The target is a methionine synthase from Bacillota, possibly a single domain of the enzyme. The site combines a largely hydrophobic helical surface with neighbouring loops and polar helix ends.

Target sequence: MTTLEELRQAIENGHPRDAQFLVSRALEEHIKPSLIVDQAMVPAMKTVGEYYKQNDADIPRILAAARSVRKGFDILEEKCGAMEEQSIGTVILGTVEGDLHDVGKNIVAIMFRSAGFKVIDLGVDISEKQFLKAVRDNPEVSIVCISSLLTTSIPEMQQVVKSLRRHDKEHRLKIMVGGGAVTQEFADTIGADAYTESAVDAAEKAKTFII

Starting nanobody: QVQLVESGGALVQPGGSLRLSCAASGFSLALYSVRWYRQAPGKEREWVAAISALDERTTYEDSVKGRFTISRDDARNTVYLQMNSLKPEDTAVYYCAADDEIKGLLGLKKPSELHWGQGTQVTVSS

Folding the sequences together gives this model.
Amino acid sequence: MTTLEELRQAIENGHPRDAQFLVSRALEEHIKPSLIVDQAMVPAMKTVGEYYKQNDADIPRILAAARSVRKGFDILEEKCGAMEEQSIGTVILGTVEGDLHDVGKNIVAIMFRSAGFKVIDLGVDISEKQFLKAVRDNPEVSIVCISSLLTTSIPEMQQVVKSLRRHDKEHRLKIMVGGGAVTQEFADTIGADAYTESAVDAAEKAKTFII
Amino acid sequence: QVQLVESGGALVQPGGSLRLSCAASGFSLALYSVRWYRQAPGKEREWVAAISALDERTTYEDSVKGRFTISRDDARNTVYLQMNSLKPEDTAVYYCAADDEIKGLLGLKKPSELHWGQGTQVTVSS
């Protein structure tokens, strides 16, 4: 079996230490992080998700598989998040205050880096004040990506967008929003420049902003 | 019959301590991240603290950092909020809310909806 096939199985079978090792091995084999995500991580997540939908699903098995997903992404973040590279632009990325969901944001970060962007990843649970500080501290930034998976965090997203607009008198920032709690209608209402449903779409849309 | 029930709210003096509990029935909190929110009279509900399911990572709103501690006991299907050095500004109805973290991690549902408790009153007054 290939490294990616073994990684997929390790996640589906709930073997978090094997998942960590196999992500590291895939990187050592020079498999691109975006391929590790698209060919192993996401397919395994879909398989576990189908099992989770079953009425008699075994909770310990689901938790072991979920830990394997988490540990795999932890290695990707550790090994790929600190790379220095020539870039086509710089993006600030974060999940709004009150939201701890980071896997979708981490996939977005990987896709942006693969597309040639430098990513300033603020993390999760990021306040309006923290977003503003990041923009002030990084004047080269032209794109801010804000995510939320929780409907209760949506008002905070609106406040962040409003504040960024107020402090962007030259209209140099492109503001992108996403995550499962966000709709195109909401994005339009708050004045975001883009809404995207997937990490791939986010990276492709972001390229259109830097021409 | 999915339920969250908060308990432990009381009247305490400034500087005092309370421990709130959020007990789940009808589902397993092991799959859920849990959040505490609070709502003071005449104010919007605000987020206070959260704890993840998988790695028990905790995060806090700035005004409660160092004073409040969130923890979980999945064997008892319960989450706790230990509140120390209480101030009059902490007076509110406290709500716990649960979100299916595993569903979110696996990309199964967009958006995520919180399951809410009924609330427990905390009053900090001399």
């Amino acid at each position: 079996m290939t490294t990616l096939e073994e990684l997929r199985q390790a996640i589906e079978n709930g073997h978090p230490r094997d998942a960590q090792f196999l992500v590291s091995r895939a990187l050592e084999e020079h498999i691109k992080p975006s391929l590790i995500v698209d060919q192993a991580m996401v397919p395994a997540m879909k398989t576990v998700g189908e099992y989770y939908k079953q009425n008699d699903a075994d909770i310990p098995r689901i938790l072991a598989a979920a830990r394997s997903v988490r540990k795999g992404f932890d290695i990707l973040e550790e090994k790929c998040g600190a790379m220095e590279e020539q870039s086509i632009g710089t993006v600030i990325l974060g999940t709004v205050e009150g939201d701890l969901h980071d896997v979708g944001k981490n996939i977005v970060a990987i896709m942006f880096r693969s597309a040639g962007f430098k990513v300033i990843d603020l993390g999760v649970d990021i306040s309006e004040k923290q977003f503003l500080k990041a923009v002030r501290d990084n004047p080269e930034v032209s794109i801010v990506c804000i995510s939320s998976l929780l409907t209760t965090s949506i008002p905070e997203m609106q406040q962040v967008v409003k504040s960024l607009r107020r402090h962007d008198k030259e209209h140099r920032l492109k503001i992108m929003v996403g995550g499962g709690a966000v709709t195109q209608e909401f994005a339009d209402t708050i004045g975001a420049d883009a809404y995207t449903e997937s990490a791939v779409d986010a990276a492709e849309k972001a390229k259109t902003f830097i021409i | 019959q999915v339920q969250l029930v908060e308990s432990g709210g009381a009247l305490v003096q400034p500087g005092g301590s309370l421990r709130l509990s959020c007990a789940a029935s009808g589902f397993s909190l092991a799959l859920y991240s849990v959040r505490w929110y609070r709502q003071a009279p005449g104010k919007e509900r605000e987020w206070v603290a959260a704890i993840s399911a998988l790695d028990e990572r905790t995060t806090y709103e700035d005004s409660v950092k160092g004073r409040f501690t969130i923890s979980r006991d999945d064997a008892r299907n319960t989450v706790y909020l230990q509140m120390n050095s209480l101030k009059p500004e902490d007076t509110a109805v406290y709500y716990c809310a649960a979100d299916d973290e595993i569903k979110g991690l696996l990309g199964l549902k967009k958006p995520s909806e919180l399951h809410w408790g009924q609330g427990t009153q905390v009053t900090v007054s001399s």

All structures and binding changes here are computed predictions, not laboratory measurements. Numbering is sequential along each chain, not by an antibody scheme, and every mutation is in the binder.

## Design 1: G104A + L106F

In CDR3, Gly104 grazes target Leu149, while Leu106 rests against target Met45, Val48 and Gly49. There is reason to expect that this pair strengthens binding, and it becomes the running best. Phe106 keeps those contacts and reaches target Ala65 and Ala66, while Ala104 touches little. Fuller packing between the helices may explain the gain, though neither mutation is isolated.

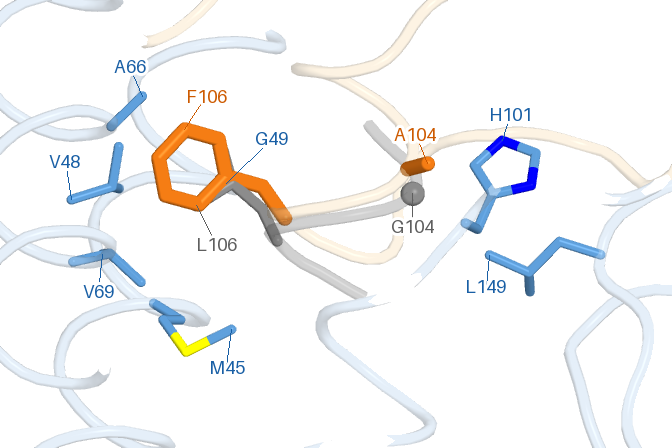
L106F + G104A near target Met45, Ala66 and Leu149, with old side chains gray, new ones orange and target residues blue. In every panel, a dashed line is a polar contact in that particular model; some don't hold up in repeat predictions, and the text doesn't count them.

## Design 2: S52T + K103W + K110E

Binder Ser52, in CDR2, and Lys110 lack steady contacts; Lys103 leans on target Tyr52. These mutations are predicted to be neutral for binding and are not kept. Trp103 adds target Lys53, but binder Leu108 loses target Gly49 and Tyr52, perhaps an even trade.

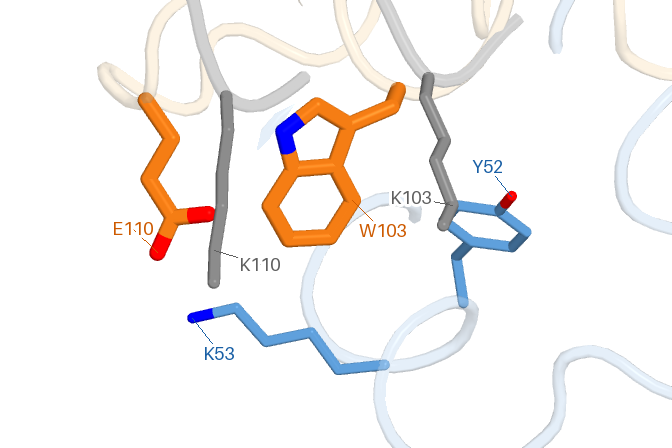
K103W + K110E with target Tyr52 and Lys53.

## Design 3: L105V + P111Y + E113H

Binder Leu105 contacts target Ala66, Val69 and Val103; Pro111 meets target Ala181 and Thr151, the latter also grazed by Glu113. Predicted affinity is essentially unchanged, so the running best stands. The pose shifts, bringing Val105 to target His101 and Tyr111 to target Lys53, which may offset the lost packing.

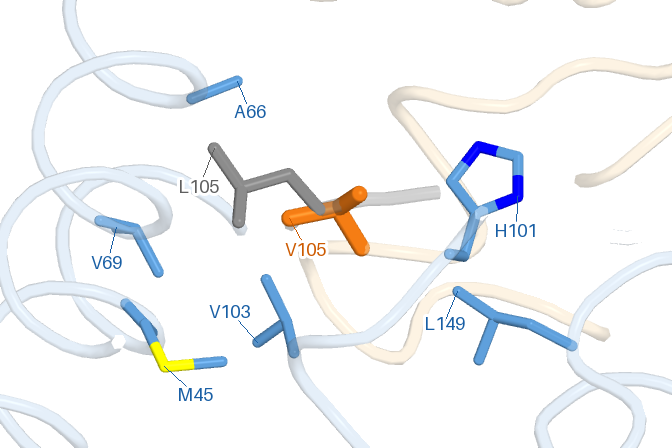
L105V among target Ala66, Val69, His101 and Val103.

## Design 4: D100M + F106Y

Binder Asp100 brushes target Tyr52, and Phe106 sits between the target helices. On this prediction, the pair would make binding much weaker. No reliable pose emerges, so contacts cannot explain it. Burying a tyrosine hydroxyl among nonpolar groups could be costly, but D100M may also contribute.

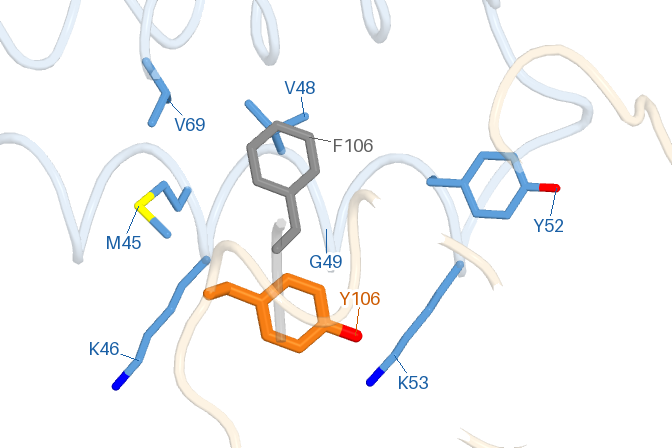
F106Y near target Met45, Val48 and Gly49.

## Design 5: D100F + L108H

Binder Asp100 lies at the edge of target Tyr52, while Leu108 covers target Gly49, Tyr52 and Lys53. Weaker binding is expected here. Phe100 settles against Tyr52, but His108 has no steady partner, and binder Ile102 and Lys103 lose contacts. The added ring probably cannot compensate for a loosened CDR3.

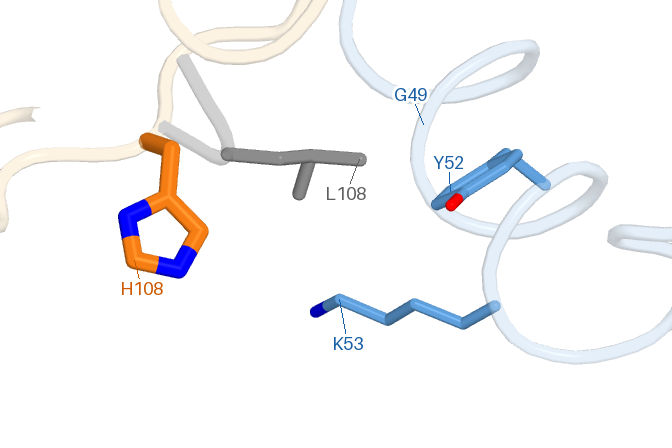
L108H beside target Gly49, Tyr52 and Lys53.

## Design 6: D55W + F106W

Binder Asp55, in CDR2, just reaches target Arg70; Phe106 occupies the pocket around target Val48 and Ala65. The pair is predicted to be strongly detrimental to binding. The binder cannot be placed with confidence. Tryptophan may overfill the pocket, or losing an acid near arginine may matter.

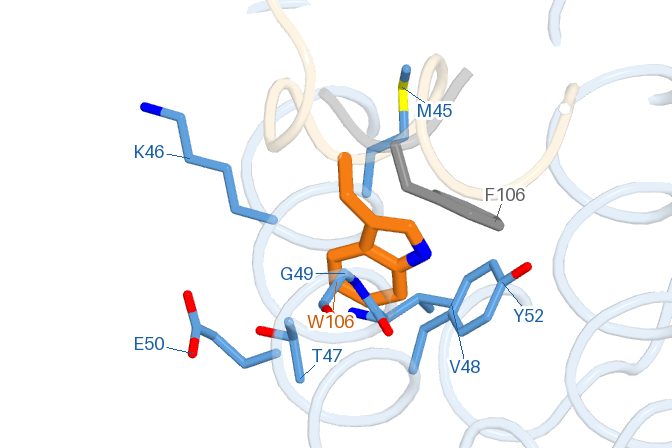
F106W laid onto the earlier pose, near target Met45, Val48 and Gly49.

## Design 7: S52T + K103W + L105F

Binder Ser52 has no steady partner, Lys103 meets target Tyr52, and Leu105 meets target Ala66, Val69 and Val103. The prediction is a gain of affinity, and all three are carried forward. Thr52 now contacts target Leu100, while both aromatics keep their predecessors' partners. Phe105 plausibly fills its hydrophobic patch better, since the other two mutations brought no gain in design 2, although K110E clouds that comparison.

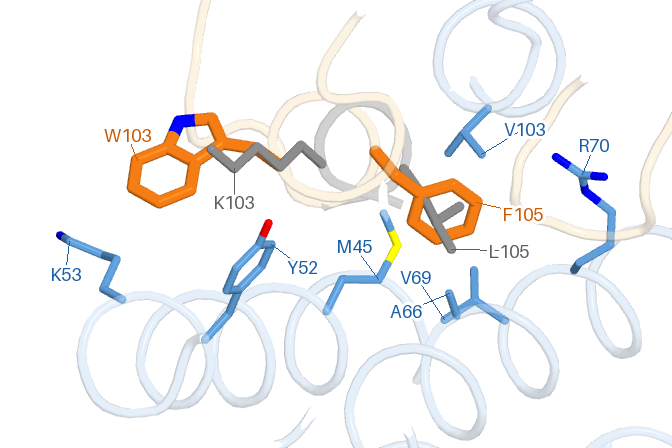
L105F + K103W with target Tyr52, Ala66, Val69 and Val103.

## Design 8: L54G + D55G + S112A

Binder Leu54 lies along target Ala66, Arg67 and Arg70, and Asp55 forms a salt bridge with that Arg70. Binder Ser112 makes backbone hydrogen bonds to target Leu149 and Thr151. As modelled, these mutations would weaken binding greatly. All three positions lose their firm contacts. Binder Glu56 and Glu101 pick up the arginines, but apparently cannot replace the lost packing and hydrogen bonds.

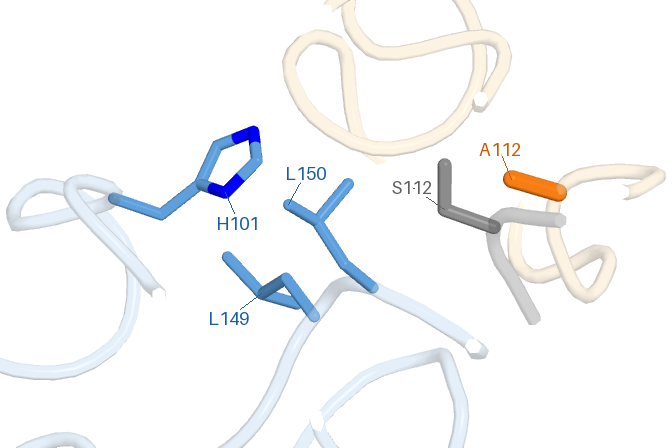
S112A near target His101, Leu149 and Leu150.

## Design 9: D99E + I102L + K109G

Binder Asp99 hydrogen-bonds to target His101, Ile102 touches target Tyr52 and Leu63, and Lys109 has no steady contact. There is reason to expect stronger binding, and this becomes the running best. Glu99 hydrogen-bonds to the backbones and side chains of target Thr151 and Thr152, and Leu102 meets target Ile62 and Leu63. Binder Arg35 gains a salt bridge to target Glu156. Glutamate's extra reach probably helps build this polar network, though the gain belongs to the trio.

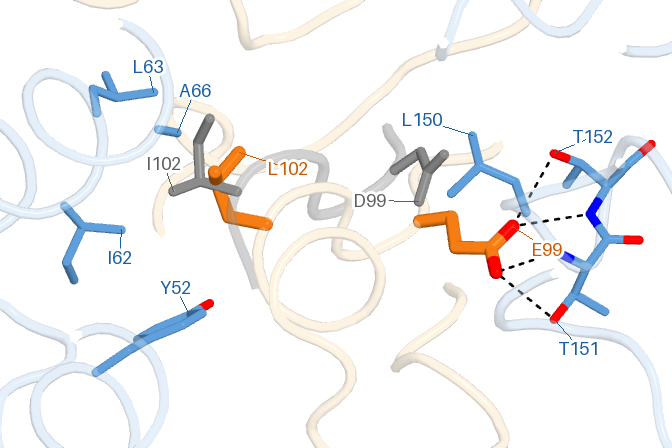
D99E + I102L with target Ile62, Leu63, Thr151 and Thr152.

## Design 10: T52A + E99H + K110R

Binder Thr52 rests on target Leu100, Glu99 holds the two target threonines, and Lys110 skims target Gly180 and Thr183. The set is predicted to harm binding badly. His99 keeps only contact with target Leu150, and Ala52 scarcely reaches its partner. Histidine presumably cannot reproduce the carboxylate's hydrogen bonds.

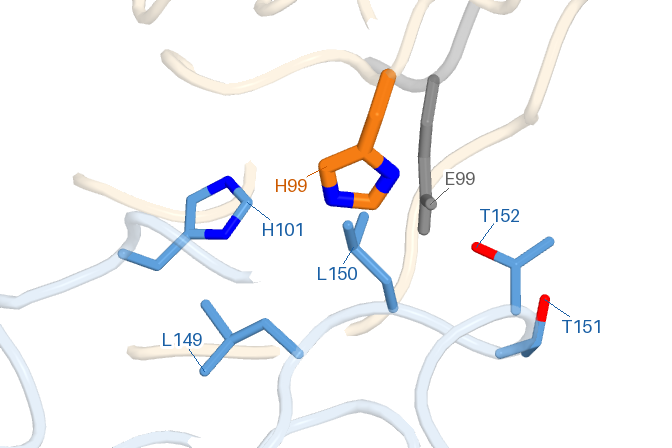
E99H near target Leu150, Thr151 and Thr152.

## Design 11: E99T + F105M + K110F

Binder Glu99 bonds to the same threonines, Phe105 contacts target Met45, Ala66, Val69 and Val103, and Lys110 is peripheral. The predicted outcome is a large loss of affinity. Thr99, probably too short, loses the hydrogen bonds, and binder Arg35 loses its salt bridge. Met105 gives up target Met45, and Phe110 settling against target Gly180 does not rescue the design.

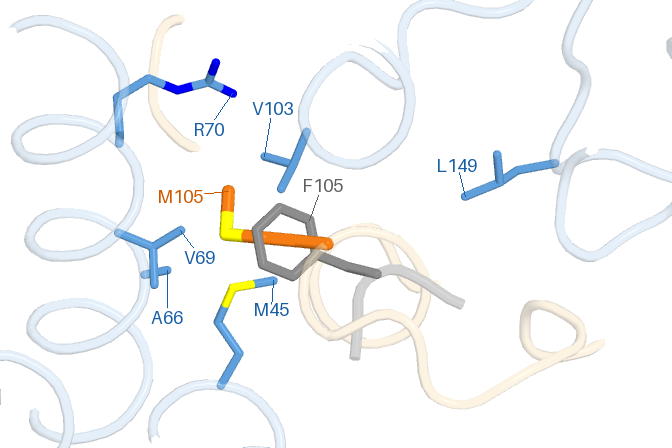
F105M among target Met45, Ala66, Val69 and Val103.

## Design 12: T52A + W103L

Binder Thr52 touches target Leu100, and Trp103 covers target Tyr52 and Lys53. On this prediction, the pair would weaken binding. Leu103 keeps both partners, but Ala52 disengages, the pose shifts, and binder Leu31 loses helical contacts. Either original side chain may help seat the binder.

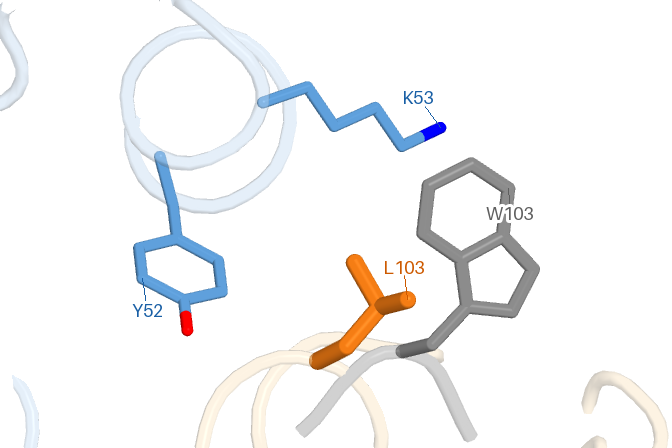
W103L beside target Tyr52 and Lys53.

## Design 13: R57K + A104I + F106L

Binder Arg57 lies against target Arg70 and Leu100, hydrogen-bonding to the latter's backbone. Ala104 meets target Leu149, and Phe106 spans the helical pocket. Much weaker binding is expected. Ile104 adds target Leu150, but Leu106 retains only target Met45 and Val48, and Lys57 is left merely near a like charge. An underfilled pocket and uncompensated repulsion are both plausible causes.

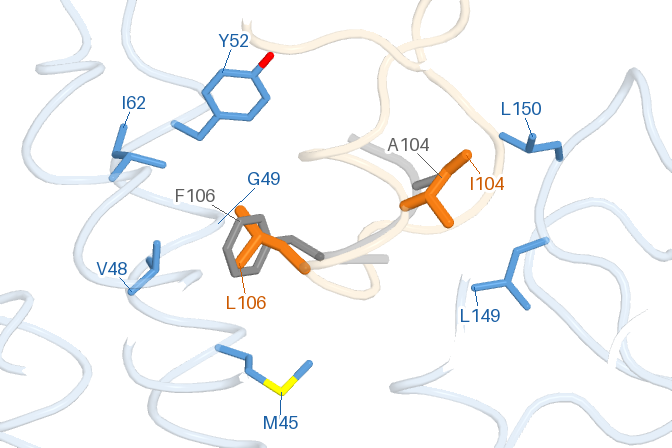
F106L + A104I with target Met45, Val48, Leu149 and Leu150.

## Design 14: T52G + L54R

Binder Thr52 contacts target Leu100, and Leu54 contacts target Ala66, Arg67 and Arg70. These mutations are predicted to be very detrimental to binding. Gly52 makes only glancing contact, and Arg54 moves to target Leu63. The target's arginines probably repel the new positive charge, while glycine offers little to pack with.

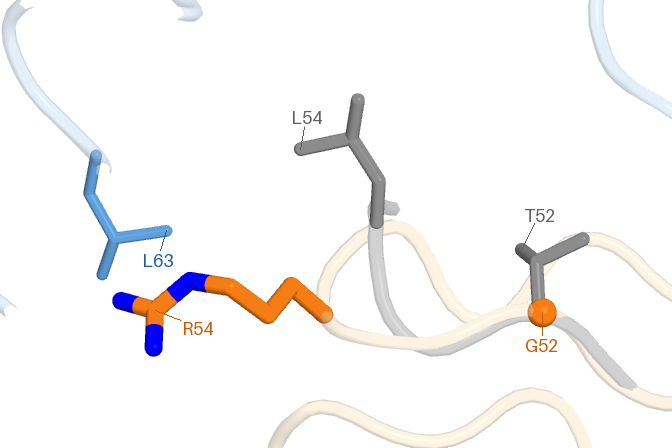
L54R + T52G near target Leu63, with the old binder laid onto the new pose.

## Design 15: R57K + W103K + F106L

Binder Arg57 bonds to target Leu100, Trp103 covers target Tyr52 and Lys53, and Phe106 fills the helical pocket. Predicted affinity falls sharply. Lys57 again loses the hydrogen bond, Lys103 only grazes Tyr52, and Leu106 misses target Ala65 and Ala66. The parallel with design 13 casts suspicion on R57K and F106L without separating them.

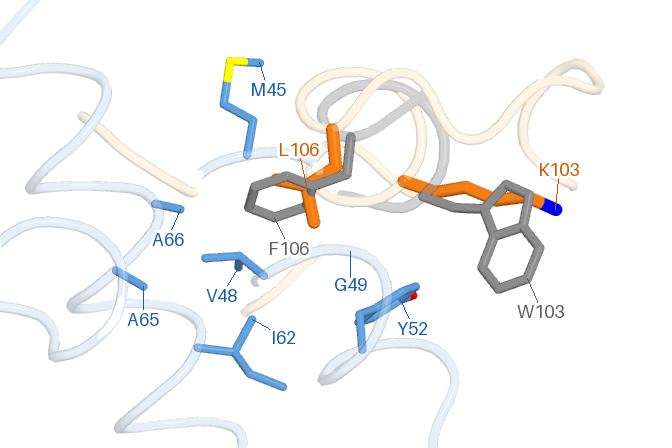
F106L + W103K with target Met45, Tyr52, Ala65 and Ala66.

## Design 16: A30W + R35S + K110E

In CDR1, Ala30 touches target Ile59, while Arg35 hydrogen-bonds to target Gly98, Thr152 and Ser153 and pairs with target Glu156. Binder Lys110 skims target Gly180 and Thr183. As computed, the set would make binding far weaker. Trp30 adds target Leu63, but Ser35 and Glu110 have no steady contacts. Losing the arginine's network is the likeliest cause, since K110E also appeared in the neutral design 2.

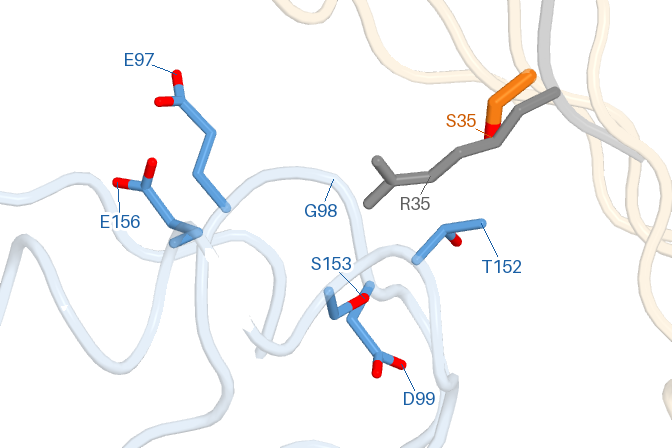
R35S near target Gly98, Thr152, Ser153 and Glu156.

## What the predictions favor

The overall best is design 9, which carries S52T + D99E + I102L + K103W + G104A + L105F + L106F + K109G. Its interface is confidently modelled, and it is predicted to bind far better than the starting nanobody.

Final sequence: QVQLVESGGALVQPGGSLRLSCAASGFSLALYSVRWYRQAPGKEREWVAAITALDERTTYEDSVKGRFTISRDDARNTVYLQMNSLKPEDTAVYYCAAEDELWAFFGLGKPSELHWGQGTQVTVSS

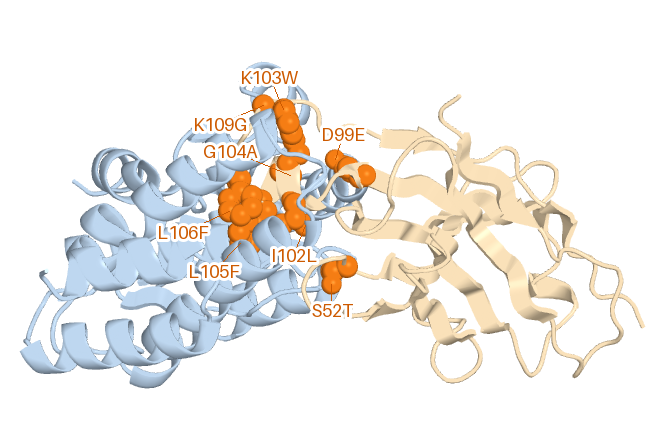
The final complex, target pale blue and binder pale orange, with side chains that differ from the start as orange spheres.

Against the target's helices, the predictions favor a hydrophobic binder surface: phenylalanines at 105 and 106, tryptophan at 103, and leucines at 31, 102 and 108. On the polar side, they favor binder Glu99 reaching target Thr151 and Thr152, with Arg35 pairing with target Glu156. In CDR2, they favor nonpolar Leu54 and acidic Asp55 beside target Arg67 and Arg70, and Thr52 and Arg57 against target Leu100.

Because the mutations came in groups, advice on single positions remains an inference. The predictions argue against leucine, tyrosine or tryptophan at binder position 106, histidine at 108, histidine or threonine at 99, glycine or arginine at 54, and smaller side chains at 35, 52 or 57.